The target is a DUF1870 family protein from Curvibacter.

Target sequence: MIPGIELKALRKSLFFGTREAASLIGVTNESQWLKWESGAQEMPEAIAQAFCYVLDWRNEMLEKARKLLRDNPDLVLHMPWYDSLDDWISCADHNPQLWRPDQSICSTLLVEFPKSVYVVRFNLPQYAIWLGSQQDDRNKRVLWASMQLDKAPTNQNLKSE

Starting binder sequence: MKKKDEFYQFSKKRAKKLAKEALDLVNSRIDEGIVKSEKDIEEDFKPMINFLKNQPKVVKELKKMEKEAKKYFRKKKK

Backbone model:
Amino acid sequence: MIPGIELKALRKSLFFGTREAASLIGVTNESQWLKWESGAQEMPEAIAQAFCYVLDWRNEMLEKARKLLRDNPDLVLHMPWYDSLDDWISCADHNPQLWRPDQSICSTLLVEFPKSVYVVRFNLPQYAIWLGSQQDDRNKRVLWASMQLDKAPTNQNLKSE
Amino acid sequence: MKKKDEFYQFSKKRAKKLAKEALDLVNSRIDEGIVKSEKDIEEDFKPMINFLKNQPKVVKELKKMEKEAKKYFRKKKK
């Protein structure tokens, strides 16, 4: 039971466009989703539960990342940025509903930890070649991302810090 | 949730786009001298195919692009 205007606000906080939320969460079209956001129709309970699952997942993952960064002030975290849903679902363990929420986590962490958090655009062919025969997992994708930025030629005098 | 995987397969258009990006990457690696043989081309495509084994439309297009990379390599040797 989410009031229509709160649904709109929460959708935006998860980085979903209306069409994306309608398709990925609502199993419906954009017109129907907009009726839920306006209050013209009540969102079905099953859809509301699916939406709340995604919201809870995003908040939980974000809080885990915050704790990690606060507990490790010298940590530099490179997060893969998945520019499209296709990039996201190319990783077999990725739930399509969590693509945009993952982006929202990255965005929030960039703001909150500007000296510690970086994003790197995920490039599947480059990652796959780098991975080789190793087993794919989240830690491997983060490790790959961390290795992409160390190739900048202008940082040699600054790396002592 | 098994149903999510069934809904979110690459479209044919998207599969072709990804495979073309893979081809462009491998061709650039040929140009730079990193890829020096047809076996090296196979070794570049192998992890992409393994990674995407649950995306049969993409695997089909990747195998086509592997053949295109071999054609490019043979032309470059001339």

Every structure and outcome here reflects how a predictive model sees the interface, and none is a laboratory measurement.

## Variant 1: D5N

What happens when D5N removes a negative charge from a loop in the starting binder, the first parent?

Prediction: Computed binding is about the same, so the parent stays. Binder Asp5 has no stable target contact, whereas Asn5 hydrogen-bonds to the backbone of target Cys91 and Ala92. These new bonds bring no evident advantage.

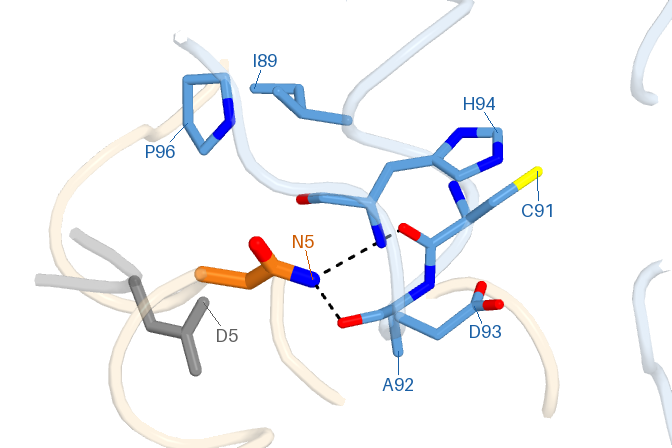
D5N near target Cys91 and Ala92, with the old side chain in gray, the new one in orange and target residues in blue. Each close-up shows one of several predicted models, with close polar atoms joined by dashes; the discussion ignores those that don't recur across predictions.

## Variant 2: M48Y

How does M48Y, in the binder's second helix, fare?

Prediction: It is strongly disfavored by the calculation. Binder Met48 lies against target Pro125, Ala128 and Ile129. Tyrosine loses Ala128, and the binder's first helix loses contacts with target Pro125, Gln126 and Ile129, suggesting that the bulky ring disturbs how both helices sit.

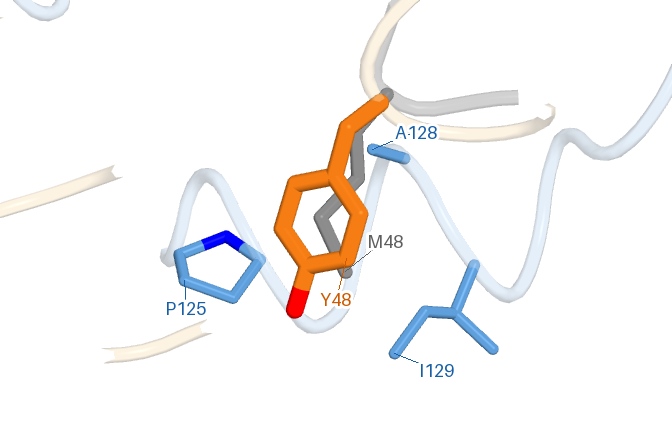
M48Y beside target Pro125, Ala128 and Ile129.

## Variant 3: F51N

What follows when F51N trades a ring in the second helix for a small amide?

Prediction: Binding is predicted to weaken greatly. Binder Phe51 nestles among target Ser90, Cys91, Leu124, Tyr127, Leu131 and Asp136. Asparagine only grazes target Ala128, Leu131, Gly132 and Asp136, and is probably too small and polar to fill the space.

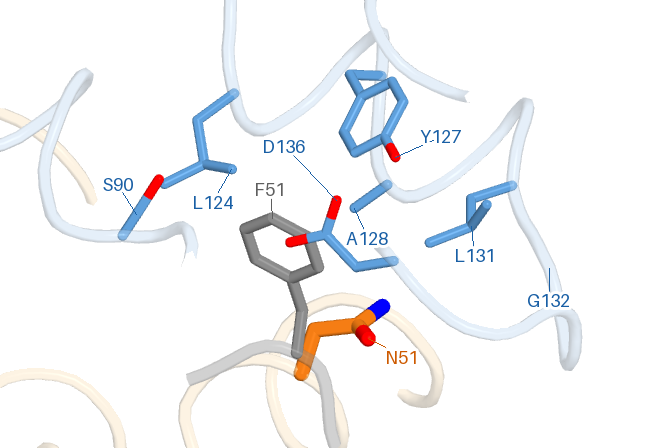
F51N among target Ser90, Leu124, Tyr127, Leu131 and Asp136.

## Variant 4: R14P and A22I

What do R14P and A22I do together in the first helix?

Prediction: The pair comes out far behind in the prediction. In the parent, binder Arg14 forms a salt bridge with target Asp86, and binder Ala22 rests on target Pro125. The variant cannot be placed reliably. Proline may disrupt the helix or isoleucine may crowd the interface, but their effects are not separated.

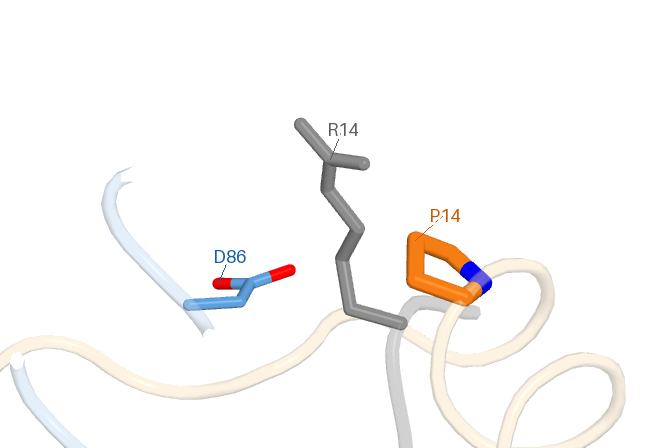
R14P beside target Asp86.

## Variant 5: R14S and M48L

How does the binder respond to R14S and M48L, one replacement in each helix?

Prediction: The calculation finds little difference, and neither is kept. Binder Ser14 exchanges the salt bridge to target Asp86 for a hydrogen bond. Binder Leu48 gains target Leu124 but loses Ile129, and binder Phe10 leaves target Ile89. A level result for a pair can conceal opposing effects.

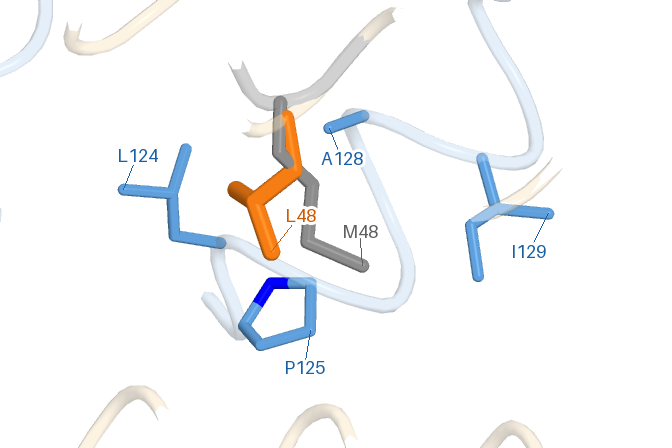
M48L with target Leu124, Pro125, Ala128 and Ile129.

## Variant 6: K4H and F51R

What is the effect of K4H in the loop with F51R in the second helix?

Prediction: Together they are predicted to impair binding. Binder His4 settles against target Pro96, while binder Phe10 loses target Ile89. Binder Arg51 retains part of the ring's packing, hydrogen-bonds to the backbone of target Ser90 and forms a salt bridge with target Asp136. It also approaches target Arg141, so repulsion and the cost of burying a charge may outweigh those gains.

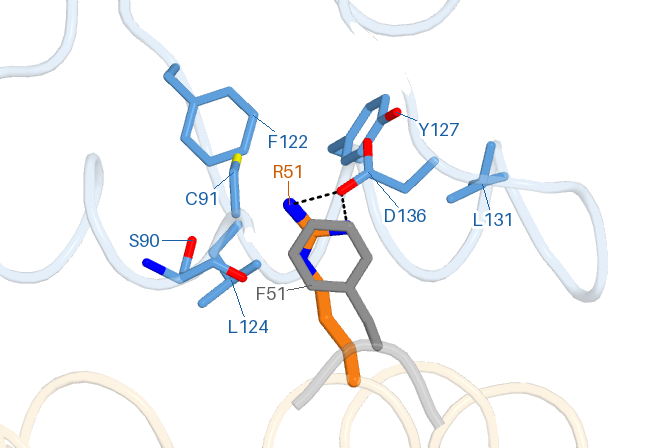
F51R among target Ser90, Cys91, Leu124, Tyr127 and Asp136.

## Variant 7: L25R

What happens when L25R puts a positive charge in the first helix?

Prediction: The calculation strongly disfavors it. Binder Leu25 covers target Pro125, Gln126 and Ile129, and with arginine no dependable bound arrangement emerges. This largely nonpolar patch probably offers little to compensate a charged group for shedding water.

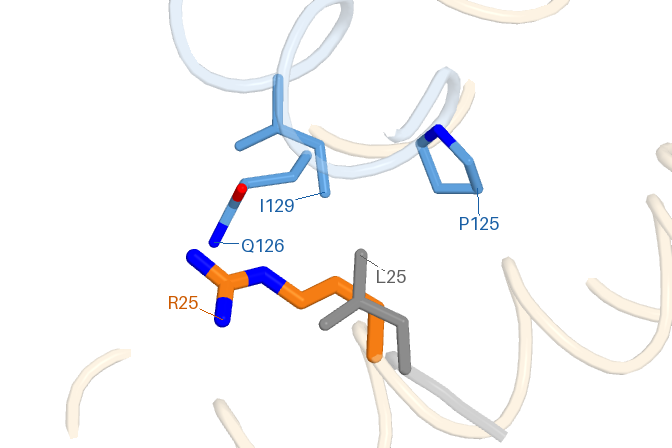
L25R beside target Pro125, Gln126 and Ile129.

## Variant 8: R14S and N27I

How do R14S and N27I, both in the first helix, compare with the parent?

Prediction: They are predicted to improve binding, and this variant becomes the parent. Binder Ser14 again hydrogen-bonds to target Asp86 in place of the salt bridge. Binder position 27 has no lasting target contact with either side chain. The contacts do not explain the gain, and neither replacement can be credited alone.

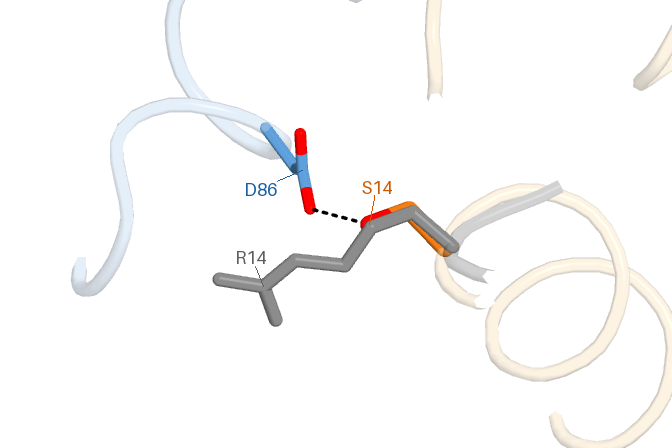
R14S beside target Asp86.

## Variant 9: M48L

What does M48L do in a parent carrying R14S and N27I?

Prediction: It comes out far behind in the prediction. Binder Leu48 again touches target Leu124 at the expense of Ile129, so the longer, unbranched methionine seems to fit better. In variant 5, a benefit from R14S may have masked this cost, though the backgrounds also differ at binder position 27.

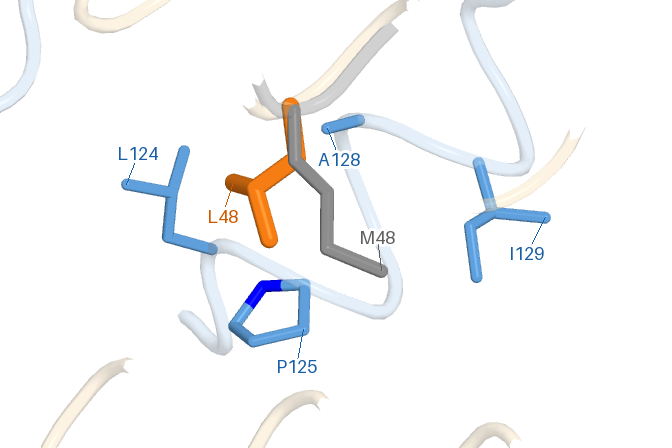
M48L against target Leu124, Pro125, Ala128 and Ile129.

## Variant 10: R29S

Does shortening a first-helix side chain with R29S matter?

Prediction: The replacement is predicted to weaken binding sharply. Binder Arg29 leans on target Ile129, while serine makes no persistent contact. Arginine's long hydrocarbon stem probably supplies useful packing here, even without a salt bridge.

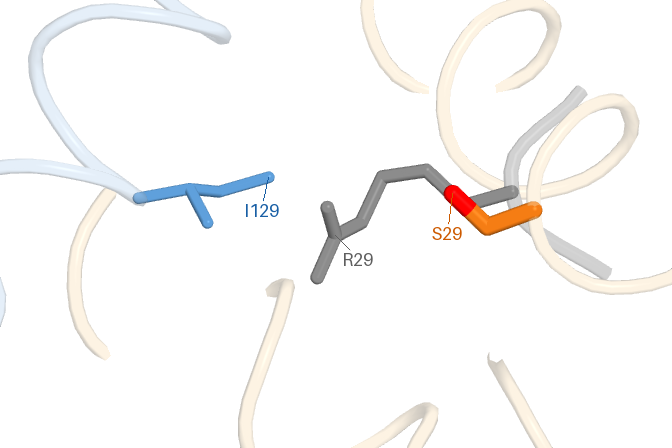
R29S near target Ile129.

## Variant 11: E21D and L52Q

What results from E21D in the first helix and L52Q in the second?

Prediction: The pair is disfavored by the calculation. Binder residue 21 only brushes target Pro125 in either form. Binder Leu52 packs against target Ser90 and Leu124; glutamine keeps the latter contact and hydrogen-bonds to the Ser90 backbone. Binder Tyr8 also gains target Pro96. Burying a polar amide may cost more than these contacts return, although aspartate's low helix preference could also contribute.

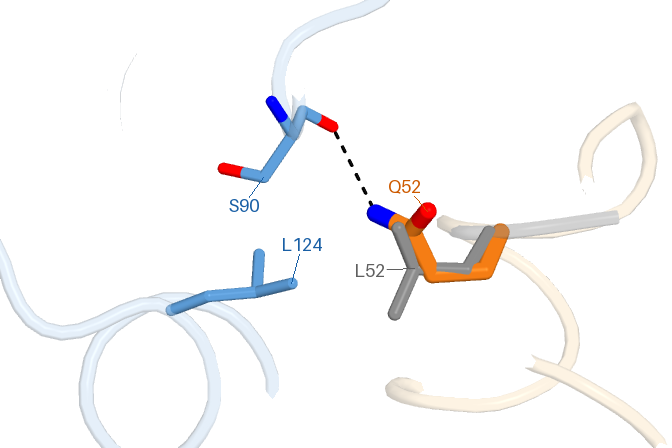
L52Q with target Ser90 and Leu124.

## Variant 12: F10Y and M48K

How does F10Y in the loop fare alongside M48K in the second helix?

Prediction: This combination is predicted to impair binding severely. In the parent, binder Phe10 contacts target Asp86, Ile89 and Ser90, but the variant's position on the target is uncertain. Lysine's charge plausibly clashes with the nonpolar surface under binder Met48, though an effect of the added hydroxyl cannot be excluded.

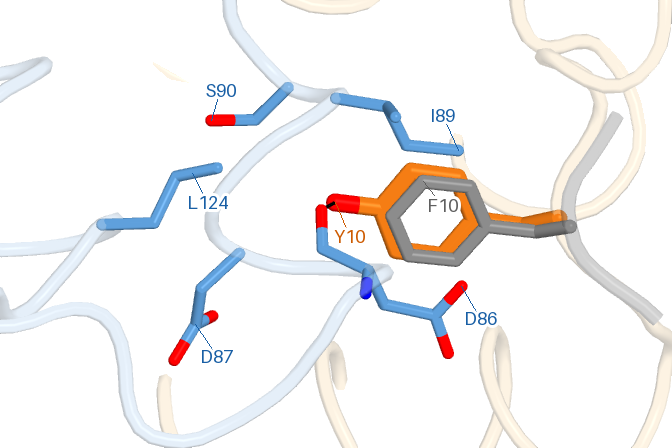
F10Y near target Asp86, Ile89 and Ser90.

## Variant 13: Y8K and L25N

What happens when Y8K and L25N make the loop and first helix more polar?

Prediction: The variant falls far behind in the prediction. The parent's Tyr8 lies against target Leu85 and Ile89 and hydrogen-bonds to target Asp86, while its Leu25 covers target Pro125, Gln126 and Ile129. No trustworthy placement is found after the replacements. Losing hydrophobic packing at either site, or both, could be responsible.

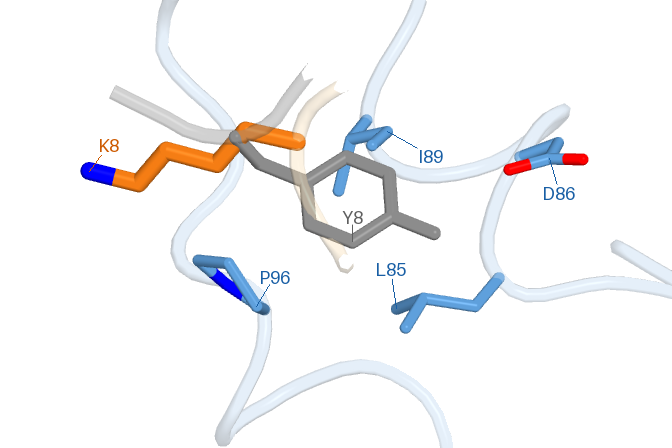
Y8K near target Leu85, Asp86, Ile89 and Pro96.

## Variant 14: A22G

What does removing a methyl group from the first helix with A22G do?

Prediction: Expected binding is essentially unchanged, and the parent is retained. Binder Gly22 only skims target Pro125, where alanine sits closely, while binder Tyr8 picks up target Pro96. The methyl contact appears to be minor or compensated.

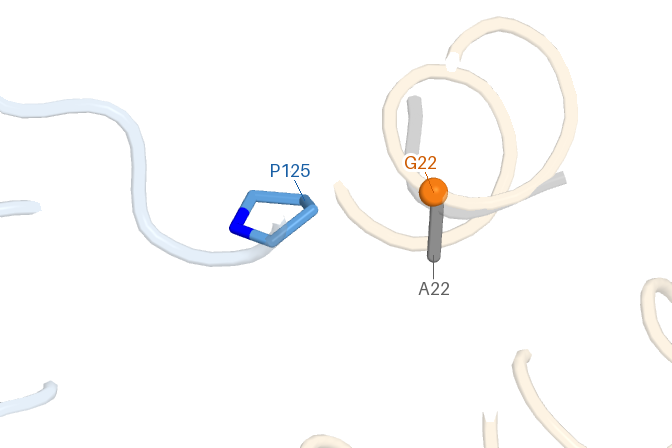
A22G beside target Pro125.

## Variant 15: P47A

How does P47A, in the second helix, affect the design?

Prediction: It is favored by the calculation and joins R14S and N27I in the new parent. Binder Pro47 touches target Ala128 and Gly132, whereas alanine keeps only Gly132. Binder Phe51 gains target Ala128 and loses Leu131. Alanine restores a backbone hydrogen-bond donor, so the gain may come from a more regular helix or from the resettled ring.

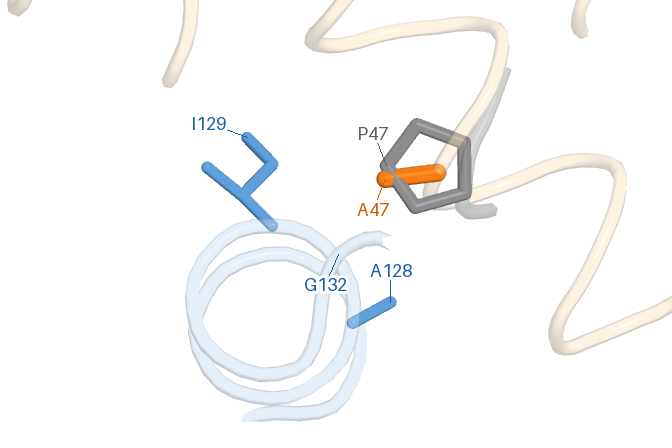
P47A with target Ala128, Ile129 and Gly132.

## Variant 16: S14K and M48I

What follows from S14K in the first helix and M48I in the second?

Prediction: Binding is predicted to weaken. Binder Lys14 restores a salt bridge to target Asp86, and binder Ile48 keeps methionine's partners. Binder Phe51 regains target Leu131, but binder Phe10 and Ala47 lose target Ser90 and Gly132, respectively. Branched isoleucine may shift the helix, although lysine's role is not isolated.

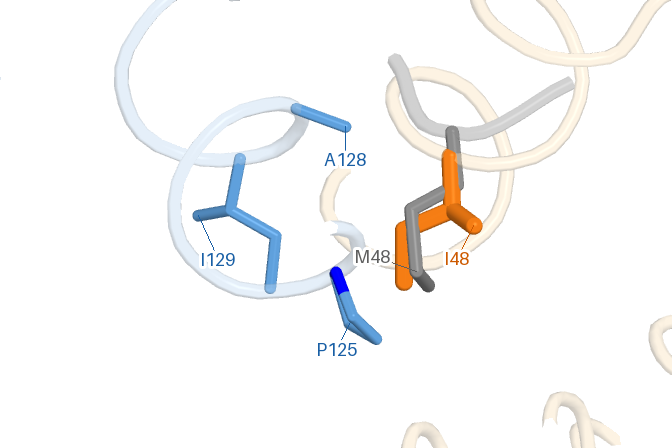
M48I against target Pro125, Ala128 and Ile129.

## Variant 17: N50D

What changes when N50D adds a negative charge to the second helix?

Prediction: The variant comes out about level in the calculation and is not kept. Binder Asn50 scarcely reaches target Gly132, and aspartate has no stable contact. Binder Phe51 gains target Leu131 as binder Ala47 loses target Gly132. This position seems peripheral to the interface.

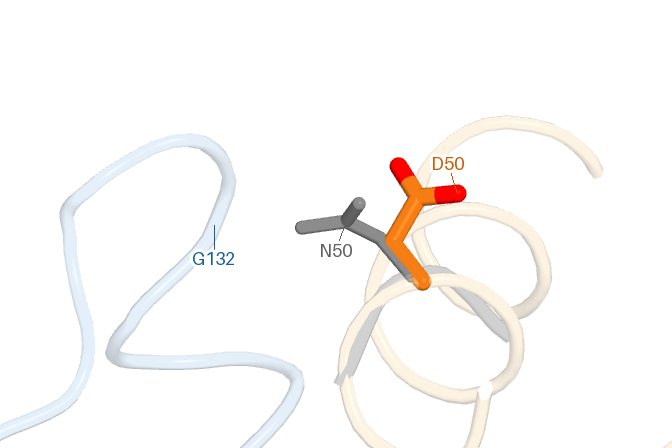
N50D near target Gly132.

## What the predictions favor

The best design carries R14S, N27I and P47A. It comes out far ahead of the starting binder in the prediction, with a confidently modelled interface.

Final binder sequence: MKKKDEFYQFSKKSAKKLAKEALDLVISRIDEGIVKSEKDIEEDFKAMINFLKNQPKVVKELKKMEKEAKKYFRKKKK

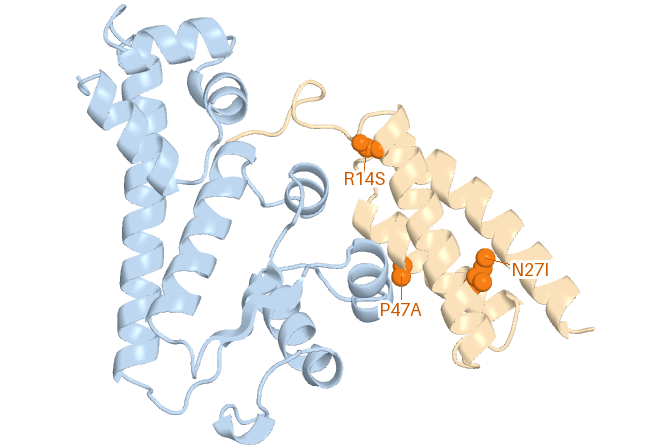
The final complex, with the target in pale blue, the binder in pale orange and side chains that differ from the start as orange spheres.

The predictions favor close, mostly nonpolar packing along the target helix that carries Leu124, Pro125, Ala128 and Ile129. Single replacements give the clearest evidence: the binder does best with an aromatic ring at Phe51, a flexible, unbranched chain at Met48, a hydrophobic side chain at Leu25 and a long one at Arg29. Binder Tyr8, Phe10 and Leu52 extend the packing to the target stretch from Leu85 to Ser90, though they are tested only in pairs. Binder Leu18 contacts target Leu124 and Pro125 but is untested.

Elsewhere in the binder, alanine is favored over proline at position 47, and Ser14, which hydrogen-bonds to target Asp86, is favored together with Ile27. The calculations argue against charged or small polar residues at binder positions 25 and 51, against rings, branching or charge at 48, and against shortening 29. A new hydrogen bond or salt bridge is not by itself a sign of stronger predicted binding.